The target is a pyridoxamine 5'-phosphate oxidase putative domain-containing protein from Pasteurellaceae.

Target sequence: MQKRIANFLNKKYLCTLSVTENNQPWSFACFYKFDEANYRLIYMSSEQTTHSKIAHTNPKVAGTIFSPTRFHSSIQGIQFLGTTHCLSGEDAQAAKDLYKAEFKPYVDDALSVWEVKLEQVRLIDNSLGKFGKMEWKKGDPEVRDDFQTIQLA

Starting binder: SMNISIESLSSIAAAFRAPASNDDDYELIKQTLKIAEGVVEEPDWKKRVSEEERKDLLSGLRSAEKSLKKQGNQPEILALVQRVIRRLE

Co-folded model of the target and the binder:
Amino acid sequence: MQKRIANFLNKKYLCTLSVTENNQPWSFACFYKFDEANYRLIYMSSEQTTHSKIAHTNPKVAGTIFSPTRFHSSIQGIQFLGTTHCLSGEDAQAAKDLYKAEFKPYVDDALSVWEVKLEQVRLIDNSLGKFGKMEWKKGDPEVRDDFQTIQLA
Amino acid sequence: SMNISIESLSSIAAAFRAPASNDDDYELIKQTLKIAEGVVEEPDWKKRVSEEERKDLLSGLRSAEKSLKKQGNQPEILALVQRVIRRLE
Repeated sequence: MQKRIANFLNKKYLCTLSVTENNQPWSFACFYKFDEANYRLIYMSSEQTTHSKIAHTNPKVAGTIFSPTRFHSSIQGIQFLGTTHCLSGEDAQAAKDLYKAEFKPYVDDALSVWEVKLEQVRLIDNSLGKFGKMEWKKGDPEVRDDFQTIQLA
Repeated sequence: SMNISIESLSSIAAAFRAPASNDDDYELIKQTLKIAEGVVEEPDWKKRVSEEERKDLLSGLRSAEKSLKKQGNQPEILALVQRVIRRLE
């Protein structure tokens, strides 16, 4: 994953996710921890929420991570695609430990822990020039930081 | 230590002024309140939070308290709100 994308994911802590059921999207916000080694976002949430119930039937998600500003030339944000999965056992405990390192003691241990496996990430950064954007896809080379290769022809 | 600034929490807490309408809203509100409580429990929190930020956060939390009392269906969240208010006063 390109360093600029990874740095943005590591710097932020709040995302919006959208889940879908029967062509009906539902969006929610959550605090997340980026796990760079595994290309995933970790969040904790109750099984009783609307979004958790939908996610159990359809793991596909889209989401955004946003840096709002009133100056269009400084707009920065991430759009992403992935799949969300409720973790169990040792995988859940490992993910909880990473999440709690960021948000301890502010986490209810009764909440389930979820991972969003990132499949595609797009960084929009107008400070890098007109139409400044960078994209990562699962399977891309590990070290790439080149906005010009993403521009439309 | 926490990377989230109290200024960011003030911006998020402003959303508490409207009544929550679903479980997803209540979950985010509860997580935000727990983070806010953790920040104001640190011994040096007053050095990091301006008087203006403190007053803005208090204003949002008092509005949330009023709405939660009127609704009467979220005693856990109301208790969190009241605890954070007491630490900010």

All structures here were predicted, and every binding outcome was computed from their interfaces rather than measured.

## Candidate 1: D24H, I35R, G38Y

In the starting binder, D24 hydrogen-bonded to the target's W26, H51 and T50 backbone, I35 lay against target F31 and F103, and G38 grazed target Y106. Editing all three sharply reduced predicted binding, and no reliable pose emerged. Disrupted hydrogen bonds or a charge among aromatic rings could each be responsible.

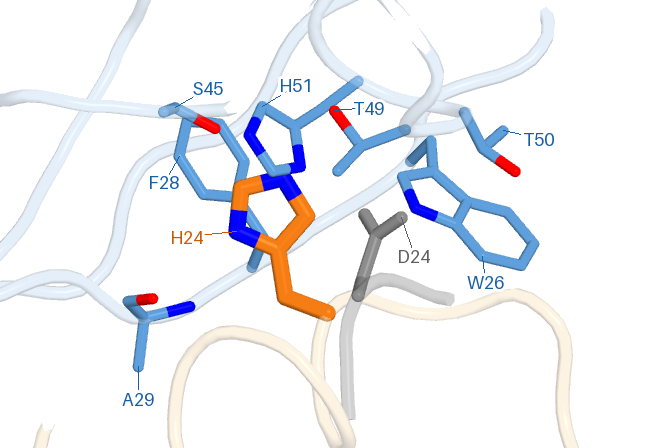
D24H laid onto the earlier pose near target W26, T50 and H51, with the old side chain gray, the new one orange and target residues blue. Throughout, dashed lines are the polar contacts of just the one model drawn; the text counts only contacts that most of the models share.

## Candidate 2: I4Y, E27N, K34I

Binder I4 touched target Y13 and F103, E27 hydrogen-bonded to target S45 and the S46 backbone, and K34 rested on target Y106. The modelled interaction got weaker, so the starting binder remained the current lead. The pose was uncertain; asparagine may fall short of glutamate's partners, but that edit was not isolated.

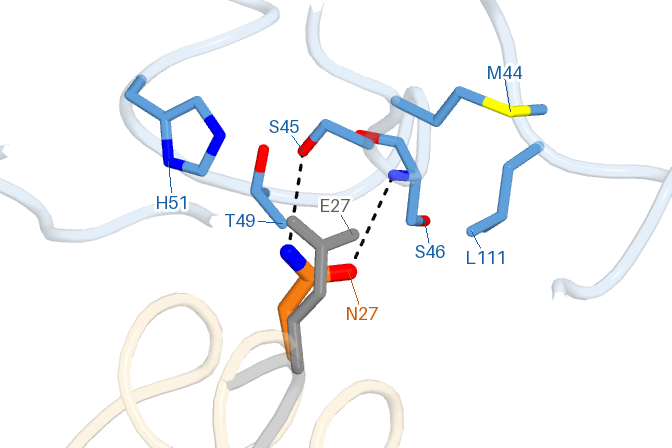
E27N beside target S45, S46 and T49.

## Candidate 3: I35M

This edit put a flexible methionine where binder I35 met target F31 and F103. Predicted binding was essentially unchanged, and the edit was not kept. M35 retained both rings and reached target Y106, which gained a hydrogen bond from binder E42 but lost binder K34, perhaps an even trade.

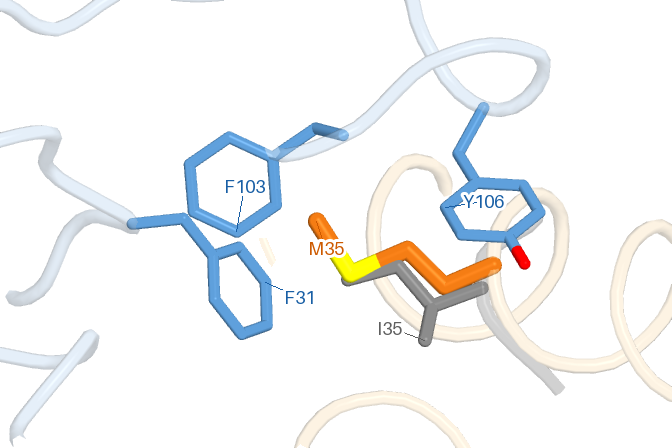
I35M among target F31, F103 and Y106.

## Candidate 4: T32A

T32, on the binder's second helix, only brushed target F31. With alanine there, predicted binding improved, making this the current lead. Both A32 and binder A15 now sat against F31, suggesting that removing threonine's polar branch let the helices settle around the ring.

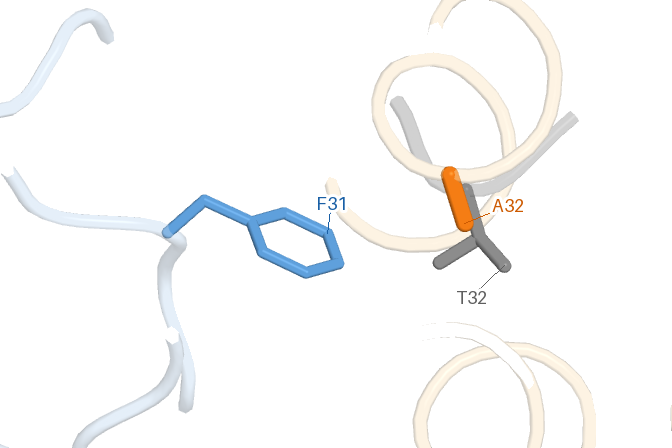
T32A next to target F31.

## Candidate 5: I12L, K34E, E53D

Binder I12 contacted target F31, K34 contacted target Y106, and E53, on the third helix, had no consistent partner. The modelled interaction got stronger, and all three edits were carried forward. L12 and E34 kept the same partners and D53 still had none, so the contacts don't explain the gain.

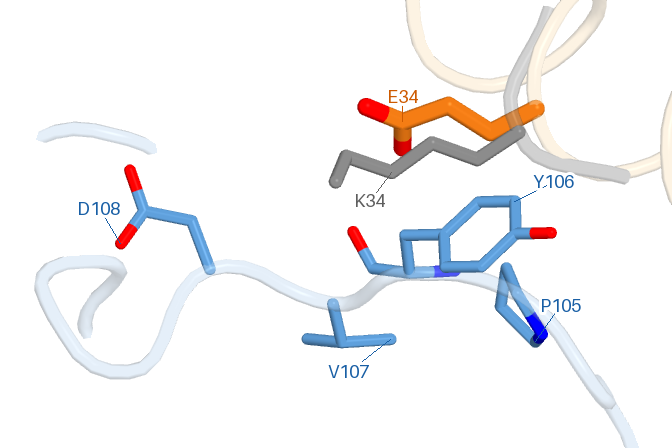
K34E near target P105, Y106, V107 and D108.

## Candidate 6: L12M, L28A, G38W

In the current lead, L12 and L28 both touched target F31, L28 also met target A29, and G38 made no lasting contact. Predicted binding fell steeply. The binder could not be placed reliably; alanine may have left a hydrophobic cavity at 28, though the other edits could share the blame.

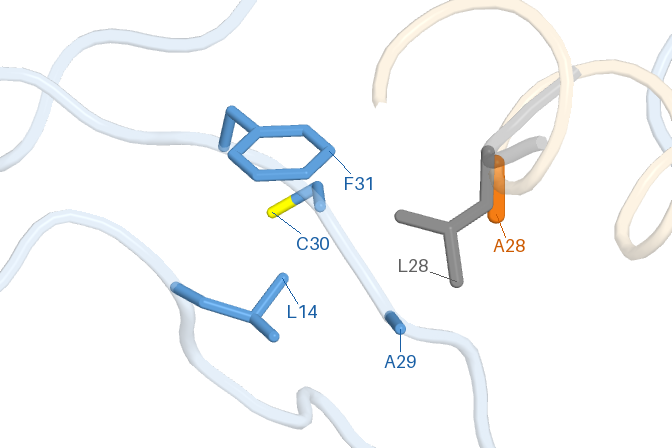
L28A facing target L14, A29, C30 and F31.

## Candidate 7: S8D

S8, on the binder's first helix, lay against target Y13 and made a backbone hydrogen bond with it. Aspartate was expected to hurt badly. D8 still touched Y13, but the hydrogen bond disappeared, as did contacts from binder S11, A15 and E27 to target L14, F31 and T49, respectively. A carboxylate probably sheds water at too great a cost beside this ring.

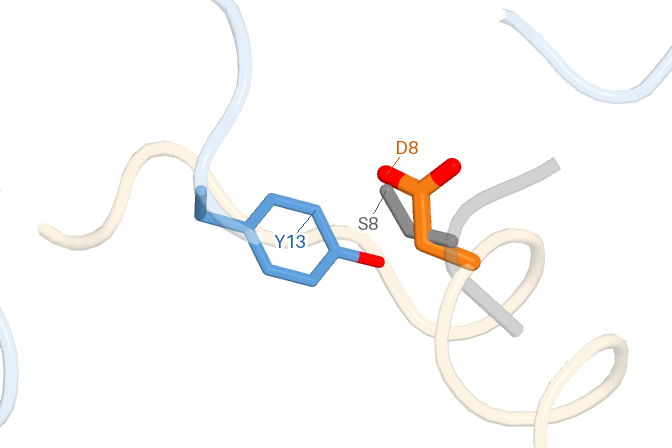
S8D beside target Y13, with the old binder laid onto the new pose.

## Candidate 8: G38D

Binder G38, late in the second helix, had no regular partner on the target. Aspartate left predicted binding about the same and was not adopted. It only skimmed target K104, while binder L12 gained a backbone hydrogen bond with target Y13. Position 38 seems peripheral enough to tolerate a charge.

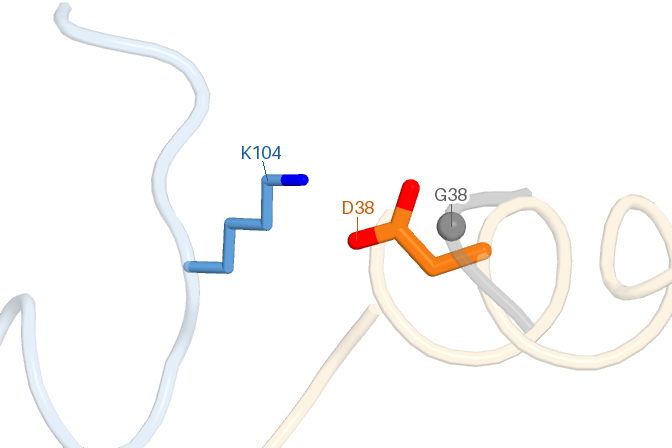
G38D near target K104.

## Candidate 9: L9F, A14L, E27V

Binder L9 had a backbone hydrogen bond with target Y13, A14 grazed target L14, and E27 bonded to target S45 and S46. The modelled interaction became much weaker. F9 hardly reached Y13, the new leucine found no steady partner, and V27 kept only target T49. Valine's side chain cannot form glutamate's hydrogen bonds, a likely contributor.

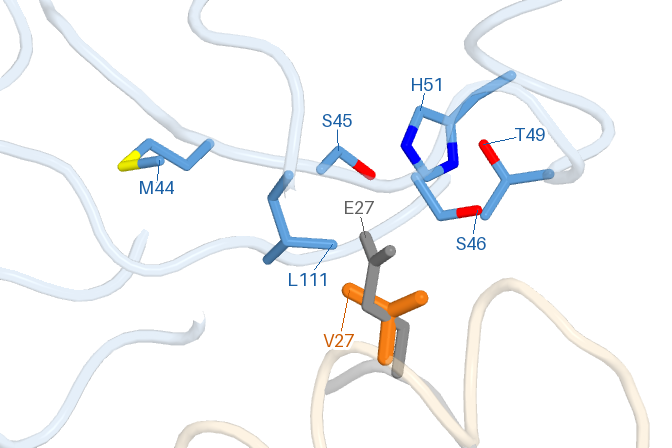
E27V with target S45, S46 and T49.

## Candidate 10: E27R

Here the binder glutamate that bonded to target S45 and the S46 backbone was changed alone. Predicted binding was greatly reduced, with no dependable pose. Arginine is longer, positive and a hydrogen-bond donor, so it probably mismatches a site suited to an acceptor.

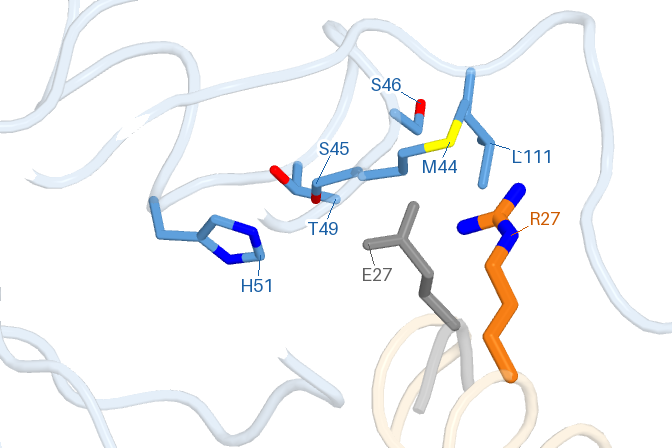
E27R near target S45, S46 and H51.

## Candidate 11: E7S

Binder E7 formed a salt bridge with target K12. Swapping in serine made no real difference to predicted binding, and the current lead stayed. S7 lost the bridge and just brushed target Y13. The ion pair apparently added little, as is common when water competes for the charges.

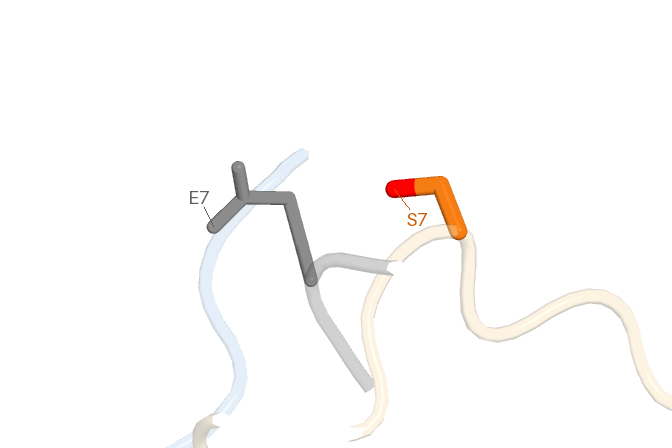
E7S with the old binder laid onto the new pose and no target residue close enough to draw.

## Candidate 12: L12I, D24T, L28G

Binder L12 and L28 leaned on target F31, while D24 bonded to target W26, T50 and H51. Together these edits weakened the modelled interaction severely and left the pose unresolved. Isoleucine at 12 had been tolerated earlier, so suspicion falls on the lost carboxylate and on glycine, which removes a side chain and destabilizes helices.

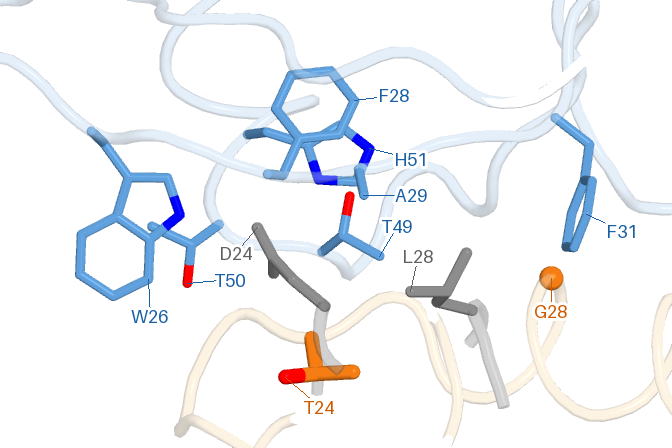
D24T and L28G laid onto the earlier pose near target W26, A29, F31 and H51.

## Candidate 13: S8L

Leucine replaced the small, polar binder serine beside target Y13. Predicted binding improved greatly, and this became the current lead. L8 and binder E7 both lay against Y13, although E7's bridge to target K12 went, along with binder E27's contact with target T49 and binder Q31's with target F31. Covering the tyrosine with a nonpolar side chain probably outweighed those losses, which also fits aspartate's poor showing.

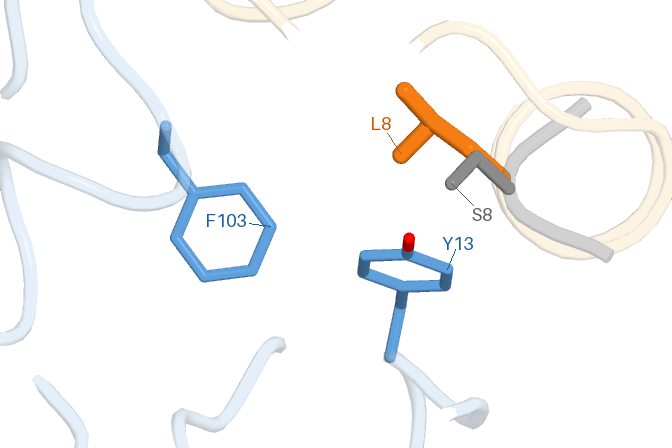
S8L with target Y13 and F103.

## Candidate 14: S5Y, L28V, E52W

Binder S5 lightly touched target Y13, L28 sat on target A29 and F31, and E52 formed a salt bridge with target R70. This set was expected to hurt substantially. V28 kept both partners, but neither new aromatic held a contact, and binder A15 left F31. The lost bridge or a looser fit from the shorter valine could account for it.

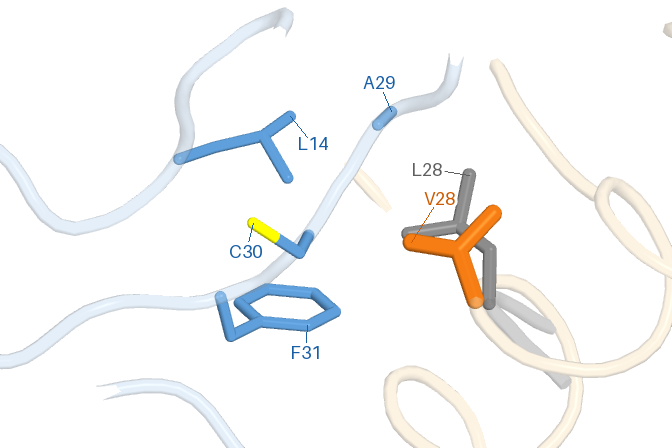
L28V beside target A29 and F31.

## Candidate 15: L8W, S11L, L28S

Binder L8 covered target Y13, S11 skirted target Y13, L14 and F31, and L28 met target A29 and F31. The modelled interaction got far weaker. W8 stayed on Y13 and L11 reached target P68, while S28 hydrogen-bonded to the A29 backbone. Binder positions 28 and 15 both lost F31, and the new contacts apparently could not compensate.

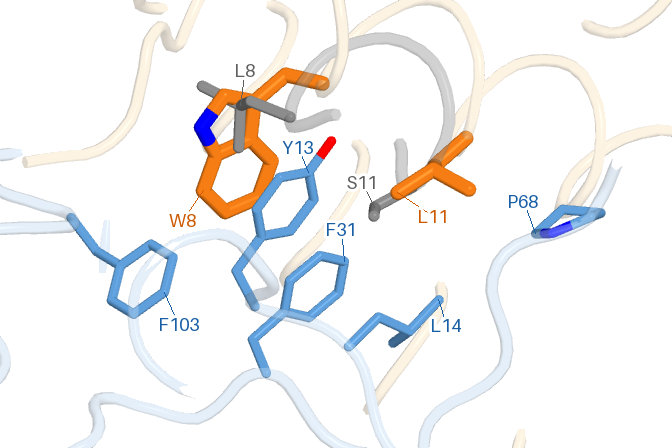
L8W and S11L among target Y13, L14, F31 and P68.

## Candidate 16: D23Y, E34L, I35V

Binder D23 had no stable contact, E34 touched target Y106, and I35 spanned target F31 and F103. Predicted binding dropped heavily. Y23 gained a hydrogen bond to target S46, L34 kept Y106, and binder K30 paired with target D108. However, V35 lost F103, and binder L12 and A15 lost F31, suggesting that the aromatic patch mattered more than the added polar contacts.

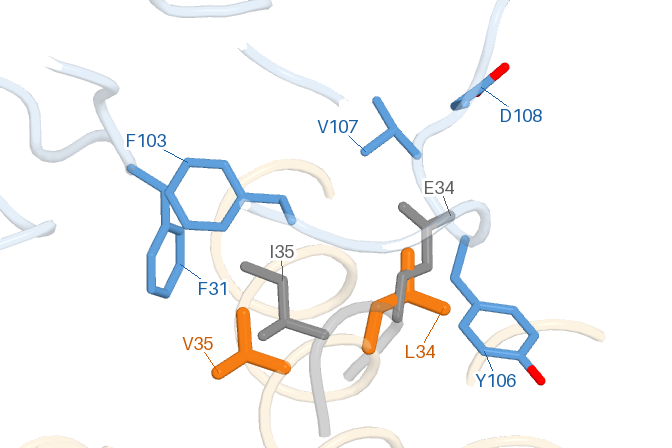
E34L and I35V near target F31, F103 and Y106.

## Candidate 17: G38Y

Binder G38, now just within reach of target P105, became tyrosine with no accompanying edits. Predicted binding was effectively unchanged, so glycine stayed. Y38 rested on target K104 and P105, but these rim contacts seemingly added little. That points to D24H or I35R as the trouble in candidate 1, albeit in a different background.

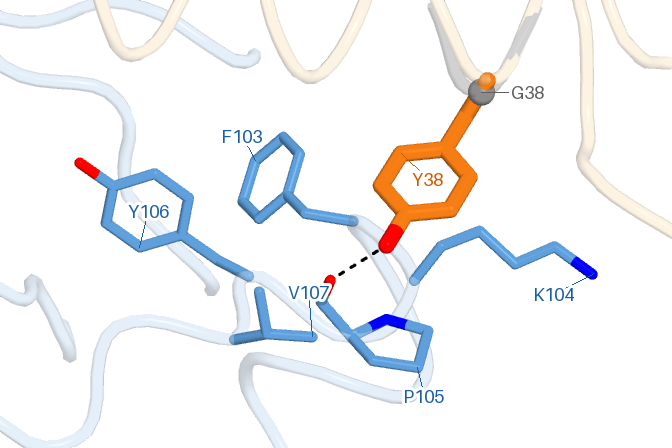
G38Y alongside target K104 and P105.

## Candidate 18: I35M

Methionine again replaced binder I35 against target F31 and F103, now in the current lead. The modelled interaction got much weaker, unlike in candidate 3. M35 kept both rings and binder Q31 regained F31, but binder A15 lost it, and binder E52 and D53 both lost salt bridges to target R70. The intervening edits may have left less room for methionine without shifting the binder.

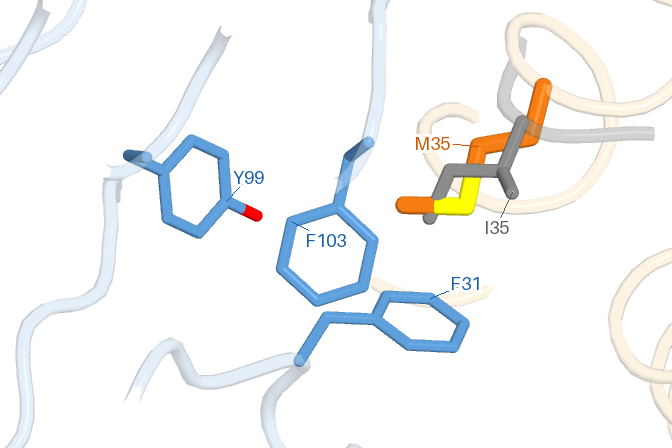
I35M with target F31, Y99 and F103.

## The final design and what the target wants

The best design was candidate 13, carrying S8L, I12L, T32A, K34E and E53D, with predicted binding greatly improved over the start.

Final sequence: SMNISIELLSSLAAAFRAPASNDDDYELIKQALEIAEGVVEEPDWKKRVSEEDRKDLLSGLRSAEKSLKKQGNQPEILALVQRVIRRLE

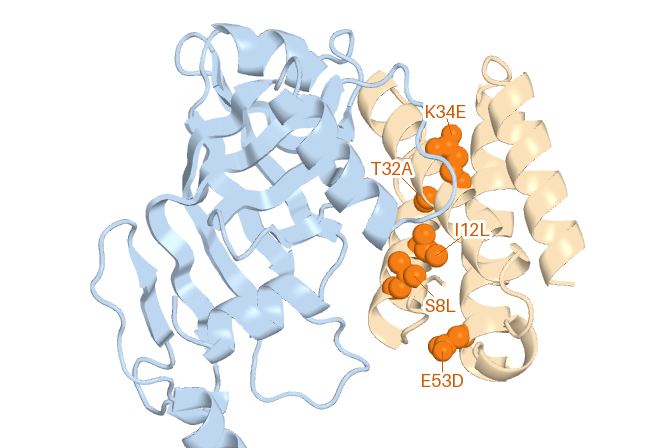
The final complex, with the target pale blue, the binder pale orange and side chains that differ from the start as orange spheres.

The predictions favor close nonpolar cover for the target's aromatic rings: binder L8 on Y13, and binder L12, A15, L28, A32 and I35 around F31, with I35 also reaching F103. Fit appears to matter, since alanine beat threonine at 32 and methionine's effect at 35 depended on the background.

They also favor keeping the carboxylates of binder E27, by target S45 and S46, and binder D24, by target W26, T50 and H51, although D24 was only edited in combinations. Acidic residues at binder 52 and 53 may help through target R70.

On the binder, avoid aspartate at 8 and arginine at 27, and be wary of shrinking L28, since every combination that did so sharply reduced predicted binding. Single edits at 7 and 38 made little difference, even when they removed a salt bridge or added contacts.